Side-chain preferences of a minibinder against an NlpC/P60 domain

An arginine on a strand marks this site on an NlpC/P60 domain-containing protein from Bacillota, offering a binder both a charged tip and a long aliphatic stem. The binder is a helical miniprotein of 90 residues. All structures and outcomes here are computed, with no experiment behind them.

Target sequence: MHLISDLVGRRFKEGATGPEEWDCWGLAVEIFRRFGIELPDYRLNCESVASGFVENRGGWLRCAGEIPVPALIVLTTQGICDHIGVYLGAGKFIHAHESAGVVIARTDHVFWKKRIEGYYVPGWLP

Starting binder: MRKELLKSLNKNEKELKEEFPDQPKHVKVLLKFVKQLRDYTRNGGTKKEAERIQKDIHEEHLKIKAEGLIELAIVAFELMFIAQILIEMN

Computed backbone of the complex, before any changes:
């Protein structure tokens, strides 16, 4: 929580990579960087990045059991993978929301619990 | 779905009453939103009414975030998405 708390409340902007405006992928890259993990800059919108995980995974591994921190969380709208965030543990994830900006949500909330496709970690790292 | 929404609202209400004794002004406002959402969930309403409730919650959420109140902001954000479900159901 403390490692990423300064990001909460920052604004959303498609294509942005900070420091005050973020899209979903740019935010995920920064959070992983703070955990010491470099992620690719796909230079795509959030929906395109999310759908890419479903189609080819890009060297990512879908978690089958215990979910490590950090992990990407892939979210759906009406069954379509169109958004990503970062799992922070203890049932919480952070993401850049188009209207609310950078926010923390809980995975068990009635809105989110049925919209989680899965959790992914880099498969190219030890 | 109505039972799940009421359970979610009851959880948020309990959290607001028990976990934020240092934020009485925000808690008072958020508890009013809980009542509005509960009444809407039980009795129905118009899509515009649900959208107005969501807008009002969003404005409070922004104030809470600006003050750095991260845990309270999580609760306010959850109320926004209960409102979103009500909008989608209409």
């Amino acid at each position: 929580m403390h490692l990423i708390s300064d990001l909460v409340g920052r604004r959303f902007k498609e294509g942005a990579t900070g420091p005050e405006e973020w899209d979903c992928w740019g935010l995920a890259v920064e959070i992983f960087r703070r955990f010491g993990i470099e992620l690719p800059d796909y230079r795509l919108n959030c929906e395109s990045v999310a759908s890419g995980f479903v189609e080819n995974r890009g060297g990512w591994l879908r978690c089958a059991g215990e979910i490590p921190v950090p992990a990407l969380i892939v979210l759906t709208t009406q069954g379509i993978c169109d958004h990503i965030g970062v799992y922070l543990g203890a049932g919480k994830f952070i993401h850049a929301h188009e209207s609310a900006g950078v926010v923390i949500a809980r995975t068990d909330h009635v809105f989110w619990k049925k919209r989680i496709e899965g959790y992914y970690v880099p498969g190219w790292l030890p | 779905m109505r039972k799940e929404l009421l359970k979610s609202l009851n959880k948020n209400e309990k959290e607001l009453k028990e976990e934020f004794p240092d934020q009485p002004k925000h808690v008072k406002v958020l508890l009013k939103f809980v009542k509005q959402l509960r009444d809407y969930t039980r009795n129905g309403g118009t899509k515009k009414e649900a959208e107005r409730i969501q807008k009002d919650i969003h404005e409070e959420h922004l104030k809470i975030k600006a003050e750095g109140l991260i845990e309270l902001a999580i609760v306010a954000f959850e109320l926004m998405f209960i409102a979103q479900i009500l909008i989608e159901m209409n």

That arginine is the target's Arg106, salt-bridged to binder Glu15 from helix 1 and Glu78 from helix 4. Helix 4 supplies most of the interface, crossing the target's strands and the loop bearing His109, Val110, Phe111 and Trp112, while helix 3 reaches target Gly9 and Ala100. Each mutant is built on the current lead, initially the starting binder, and compared with it.

The substitution p.Ser8Glu replaces a helix 1 serine that grazes target His109 and Val110. The model expects binding to fall sharply. Glu8 rests against both residues and pairs with Arg106, but binder Glu15 and Ile74 lose that arginine, and Lys11 loses its salt bridge to target Asp108. The extra carboxylate probably competes for an arginine that already has partners.

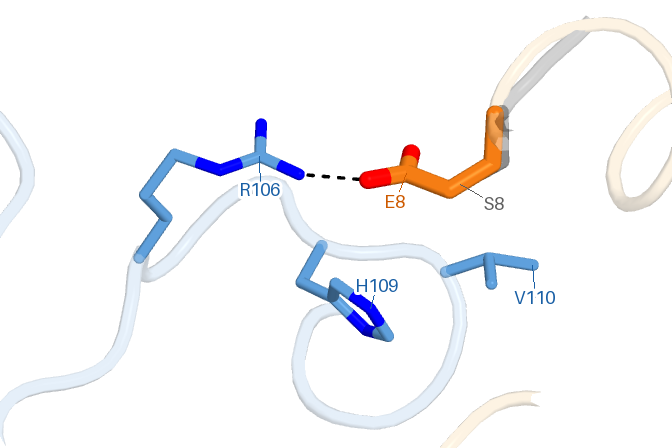
Binder p.Ser8Glu, with the old side chain in gray, the new one in orange, and target Arg106, His109 and Val110 in blue. Each close-up shows one of several predicted models, with close polar atoms joined by dashes; a bond that most other predictions lack is treated as absent in the text.

On helix 4, p.Met80Phe changes a methionine with no stable target contact. It is predicted to favor binding, and the mutant becomes the current lead. Phe80 only brushes target His97 and Ser99, while binder Phe77 leaves Trp112. A rigid ring may cover the interface edge better, though such light contacts hardly explain the gain.

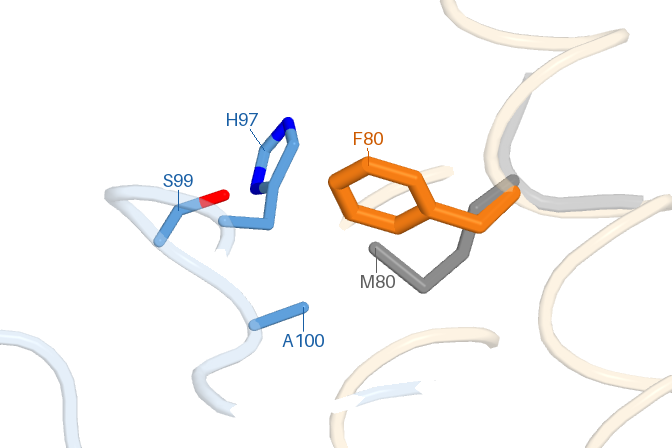
Binder p.Met80Phe beside target His97, Ser99 and Ala100.

The next mutant combines p.Lys65Thr on helix 3 with p.Ile70Lys on helix 4. Lys65 lies against target Gly9 and hydrogen-bonds to the Ala100 backbone, while Ile70 touches target Ser5. The computed effect is about neutral, so the lead stands. Thr65 keeps Gly9 without the hydrogen bond, and Lys70 reaches both Ser5 and Val8, its aliphatic stem perhaps standing in for isoleucine.

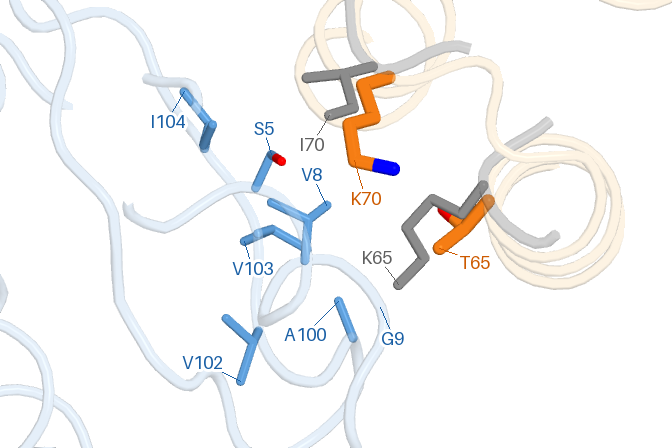
Binder p.Lys65Thr and p.Ile70Lys with target Ser5, Val8, Gly9 and Ala100.

With p.Ile74Gln, a helix 4 isoleucine seated on target Lys92, Ile104 and Arg106 becomes polar. This is expected to reduce affinity and is not kept. Gln74 retains only a glancing contact with Ile104, and the salt bridges from binder Lys11 and Glu15 disappear. An amide is presumably a poor match for a greasy patch formed by Ile104 and the stems of two basic residues.

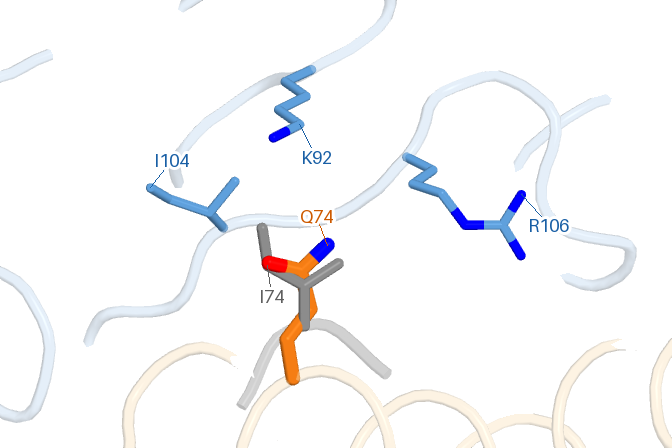
Binder p.Ile74Gln with target Lys92, Ile104 and Arg106.

Also on helix 4, p.Glu71Tyr comes with p.Phe77Tyr. Glu71 pairs with target Lys92, and Phe77 contacts target His97, Ala100 and Val103. The model expects binding to fall, and the lead is unchanged. Tyr71 finds no lasting partner, whereas Tyr77 hydrogen-bonds to target His95 and adds Ala105 and Trp112. The cost could be the lost salt bridge or the burial of a hydroxyl in tight quarters.

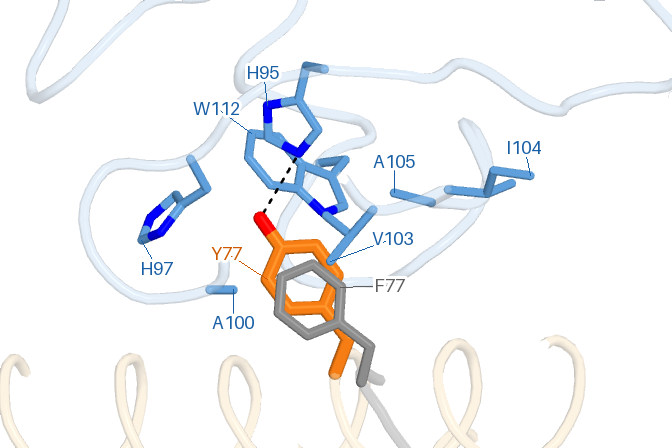
Binder p.Phe77Tyr among target His95, His97, Val103 and Trp112.

Another pair is p.Lys11Leu with p.Gln84Tyr. On helix 1, Lys11 bridges to target Asp108 while sitting near the like-charged Arg106; on helix 4, Gln84 leans on target Phe111. Applied to the current lead, the pair strongly disfavors predicted binding and is dropped. Leu11 makes no consistent contact, Tyr84 stays on Phe111, and binder Glu88 loses its salt bridge to target Arg115. Lost charge pairing may contribute, but neither substitution can be singled out.

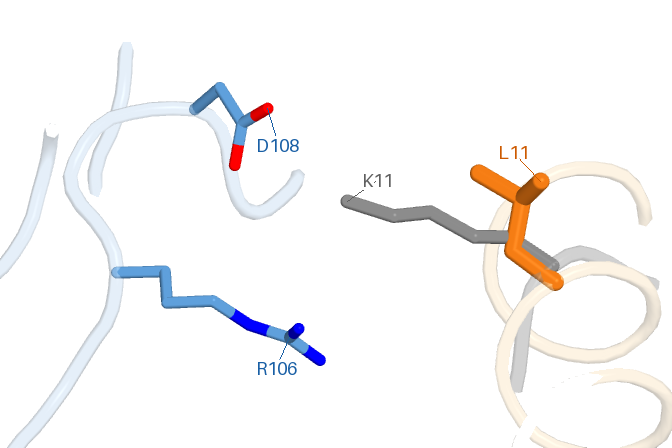
Binder p.Lys11Leu near target Arg106 and Asp108.

The substitution p.Glu71Asp shortens the helix 4 acid that pairs with target Lys92. Its modelled effect is about neutral, and Glu71 stays. Asp71 scarcely reaches the lysine, which suggests that this salt bridge is worth little and shifts suspicion in the earlier double mutant toward the tyrosines themselves.

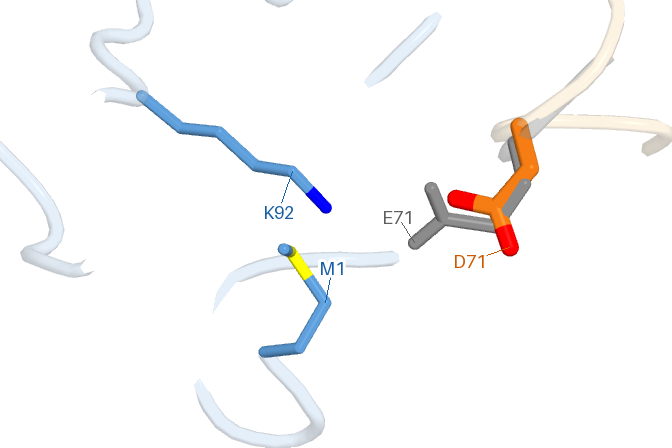
Binder p.Glu71Asp with target Met1 and Lys92.

Next, p.Glu15Ala removes the helix 1 partner of Arg106, and p.His58Met replaces a helix 3 histidine resting on target Ala100. Incorporating both is predicted to reduce affinity, so neither is kept. Met58 touches Ser99 and Ala100, but Ala15 has no regular contact, and binder Ile74 slips off Arg106. Disruption around the arginine seems the likelier cause, although the substitutions are not separated.

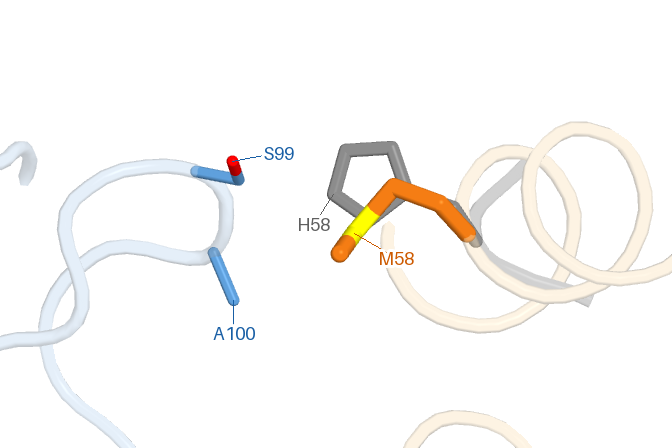
Binder p.His58Met beside target Ser99 and Ala100.

In p.Phe77Thr, a small branched residue replaces the helix 4 ring lying against target His97, Ala100 and Val103. The model expects binding to rise, making this the current lead. Thr77 holds only Val103, but other binder residues settle in: Lys65 against Val8, Glu78 against Arg106 and Phe80 against Ser99. Less bulk may let the helices seat better, apparently outweighing the loss of Lys11's bridge to Asp108 and Lys65's hydrogen bond to Ala100.

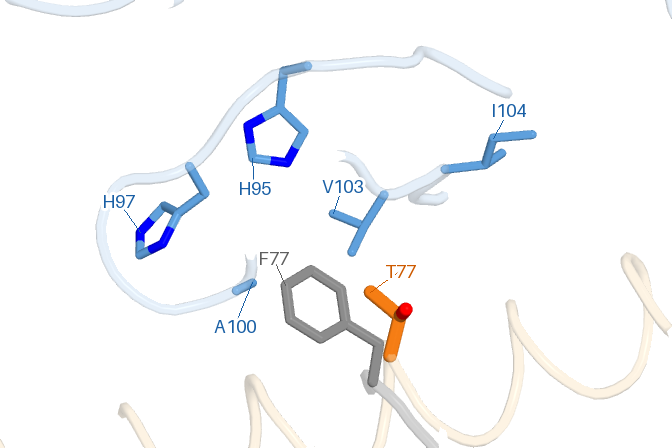
Binder p.Phe77Thr with target His97, Ala100 and Val103.

Further along helix 4, p.Phe81Tyr is combined with p.Gln84Tyr. Phe81 nestles among target His97, Ala100, Phe111 and Trp112, and Gln84 touches Phe111. In the model, the pair strongly disfavors binding and is set aside. Both tyrosines preserve those contacts; Tyr81 adds a hydrogen bond to His97 and Tyr84 reaches Ser99, while binder Glu78 packs less closely against Arg106. Burying a hydroxyl in the aromatic cluster may be costly, but Tyr84 has now appeared in two large predicted losses and could equally be responsible.

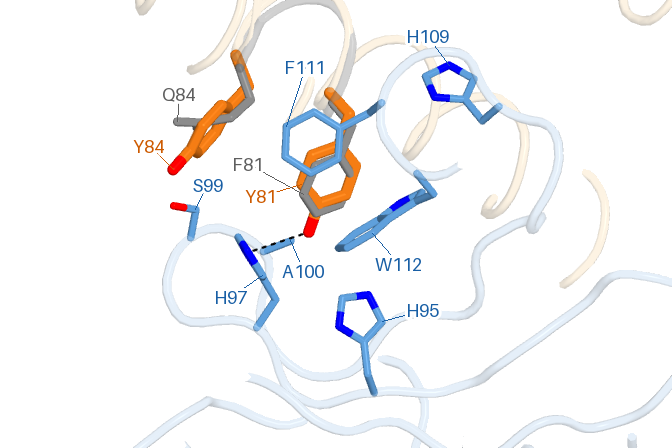
Binder p.Phe81Tyr and p.Gln84Tyr with target His97, Ser99, Phe111 and Trp112.

On helix 3, p.His58Phe exchanges a histidine that now only skims target Ser99 and Ala100. Judged against the current lead, the predicted effect is neutral, so His58 remains. Phe58 sits on Ala100 and binder Lys11 regains Asp108, while Glu78 loses packing against Arg106. These small shifts may simply cancel.

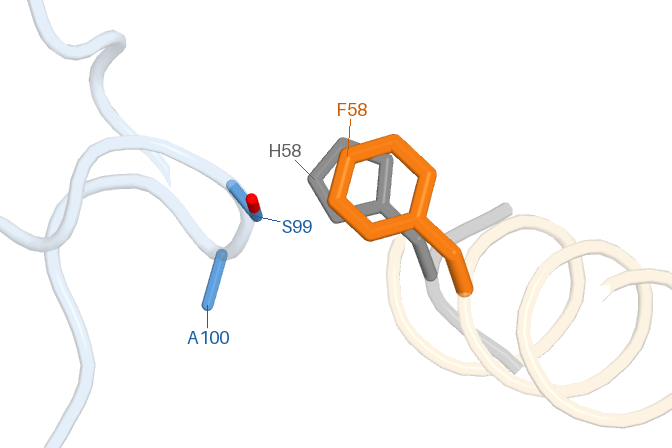
Binder p.His58Phe beside target Ser99 and Ala100.

The substitution p.Leu5Met alters a helix 1 leucine that lies against target Val110. It is not expected to alter affinity appreciably and is not carried forward. Met5 touches Val110 more lightly, while binder Ile82 moves against His109. This edge seems to accept either hydrophobic side chain.

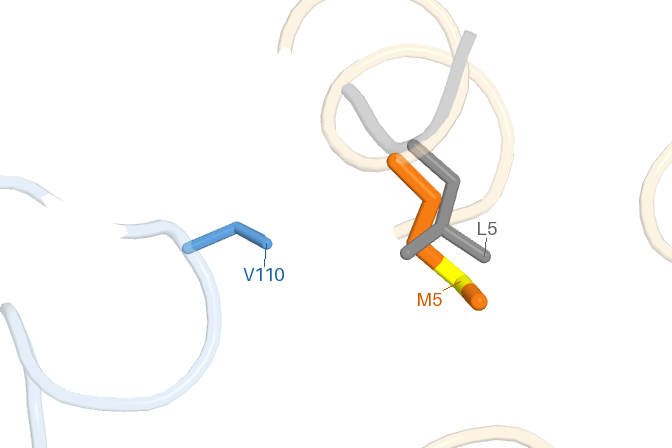
Binder p.Leu5Met next to target Val110.

Two helix 3 substitutions, p.His61Phe and p.Lys65Val, come together. His61 grazes target Val8, Gly9, Val102 and Val103; Lys65 contacts Val8 and Gly9 and hydrogen-bonds to the Val8 backbone. The model expects binding to rise, and both enter the current lead. Phe61 fits against Val8, Gly9 and Val103, Val65 keeps Val8, and binder His58 gains a hydrogen bond to the Ala100 backbone. Nonpolar side chains plausibly suit this valine-rich patch, though the credit belongs to the pair.

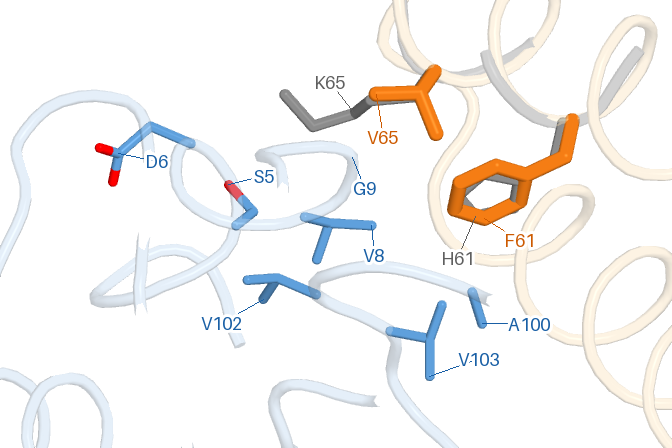
Binder p.His61Phe and p.Lys65Val with target Val8, Gly9, Val102 and Val103.

Back on helix 4, p.Glu78Asp accompanies p.Phe80Tyr. Glu78 lies against target Arg106 and His109, with a salt bridge to the former and a backbone hydrogen bond to the latter; Phe80 covers target Ser99 and Ala100. The pair is computed to be roughly binding-neutral, leaving the lead as it is. Asp78 keeps both polar links but loses packing against Arg106. Tyr80 hydrogen-bonds to the Ser99 side chain and the backbones of Ser99 and Ala100, perhaps only repaying the cost of displacing water.

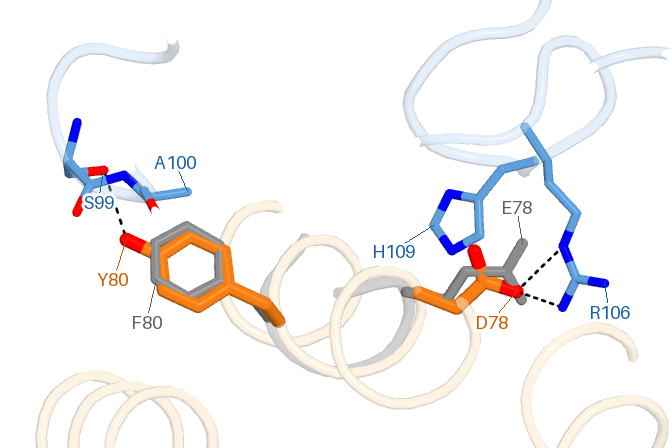
Binder p.Glu78Asp and p.Phe80Tyr with target Ser99, Ala100, Arg106 and His109.

The substitution p.Ile82Phe enlarges a helix 4 residue at the fringe of target His109 and Val110. The predicted effect is neutral, and Ile82 is retained. Phe82 touches the same residues just as faintly, so the larger side chain apparently finds nothing more to cover.

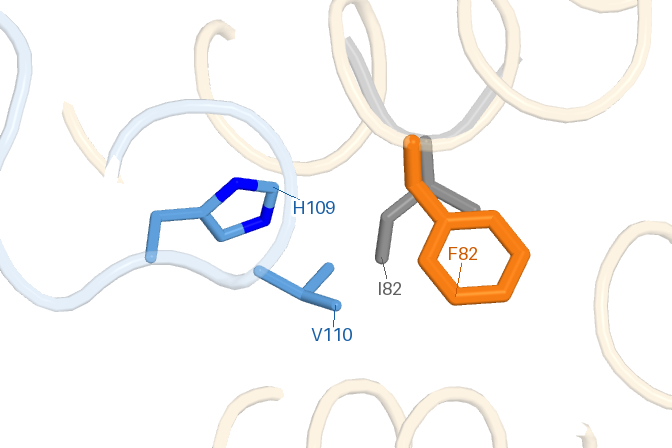
Binder p.Ile82Phe near target His109 and Val110.

Another mutant joins p.Lys63Ile to p.Glu71Asp. Lys63 on helix 3 has no persistent target contact, and Glu71 still pairs with target Lys92. Incorporating both is expected to leave affinity about the same, and the lead stands. Ile63 remains unengaged and Asp71 again gives up the salt bridge, consistent with that bridge being dispensable.

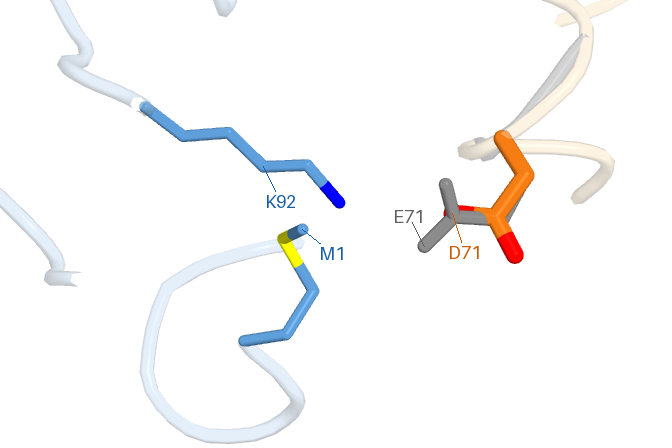
Binder p.Glu71Asp beside target Met1 and Lys92.

The best design overall carries p.His61Phe, p.Lys65Val, p.Phe77Thr and p.Met80Phe. Its predicted binding ranks far above that of the start, and its interface is modelled with confidence.

Final binder: MRKELLKSLNKNEKELKEEFPDQPKHVKVLLKFVKQLRDYTRNGGTKKEAERIQKDIHEEFLKIVAEGLIELAIVATELFFIAQILIEMN

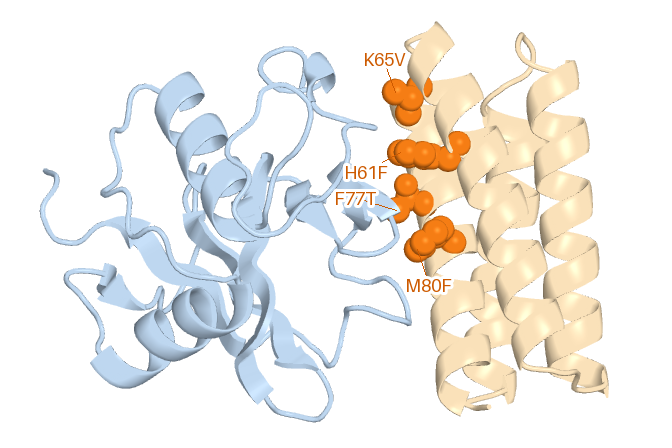
The final complex, with the target in pale blue, the binder in pale orange, and side chains that differ from the start as orange spheres.

For this target, the predictions favor a largely hydrophobic helix 4 face, with binder Ile74 on Ile104, Phe81 among His97, Phe111 and Trp112, and Ile85 on Val110 and Phe111. They prefer a small threonine to an aromatic at binder position 77, and a ring to methionine at 80. On helix 3, they favor Phe61 and Val65 together over the target's Val8 patch. Target Arg106 appears best served by acids at binder positions 15 and 78, since every mutant that loses the Glu15 bridge, always along with Ile74's contact to the arginine, ranks lower.

The predictions argue against a competing acid at binder position 8, a polar amide at 74, and the combinations carrying tyrosine at 77, 81 or 84. They tolerate Met5, Phe58, Asp71 and Phe82 without rewarding them. Added hydrogen bonds alone are a poor guide here: the modelled gains seem to come from well-fitted nonpolar surfaces that leave the arginine's partners in place.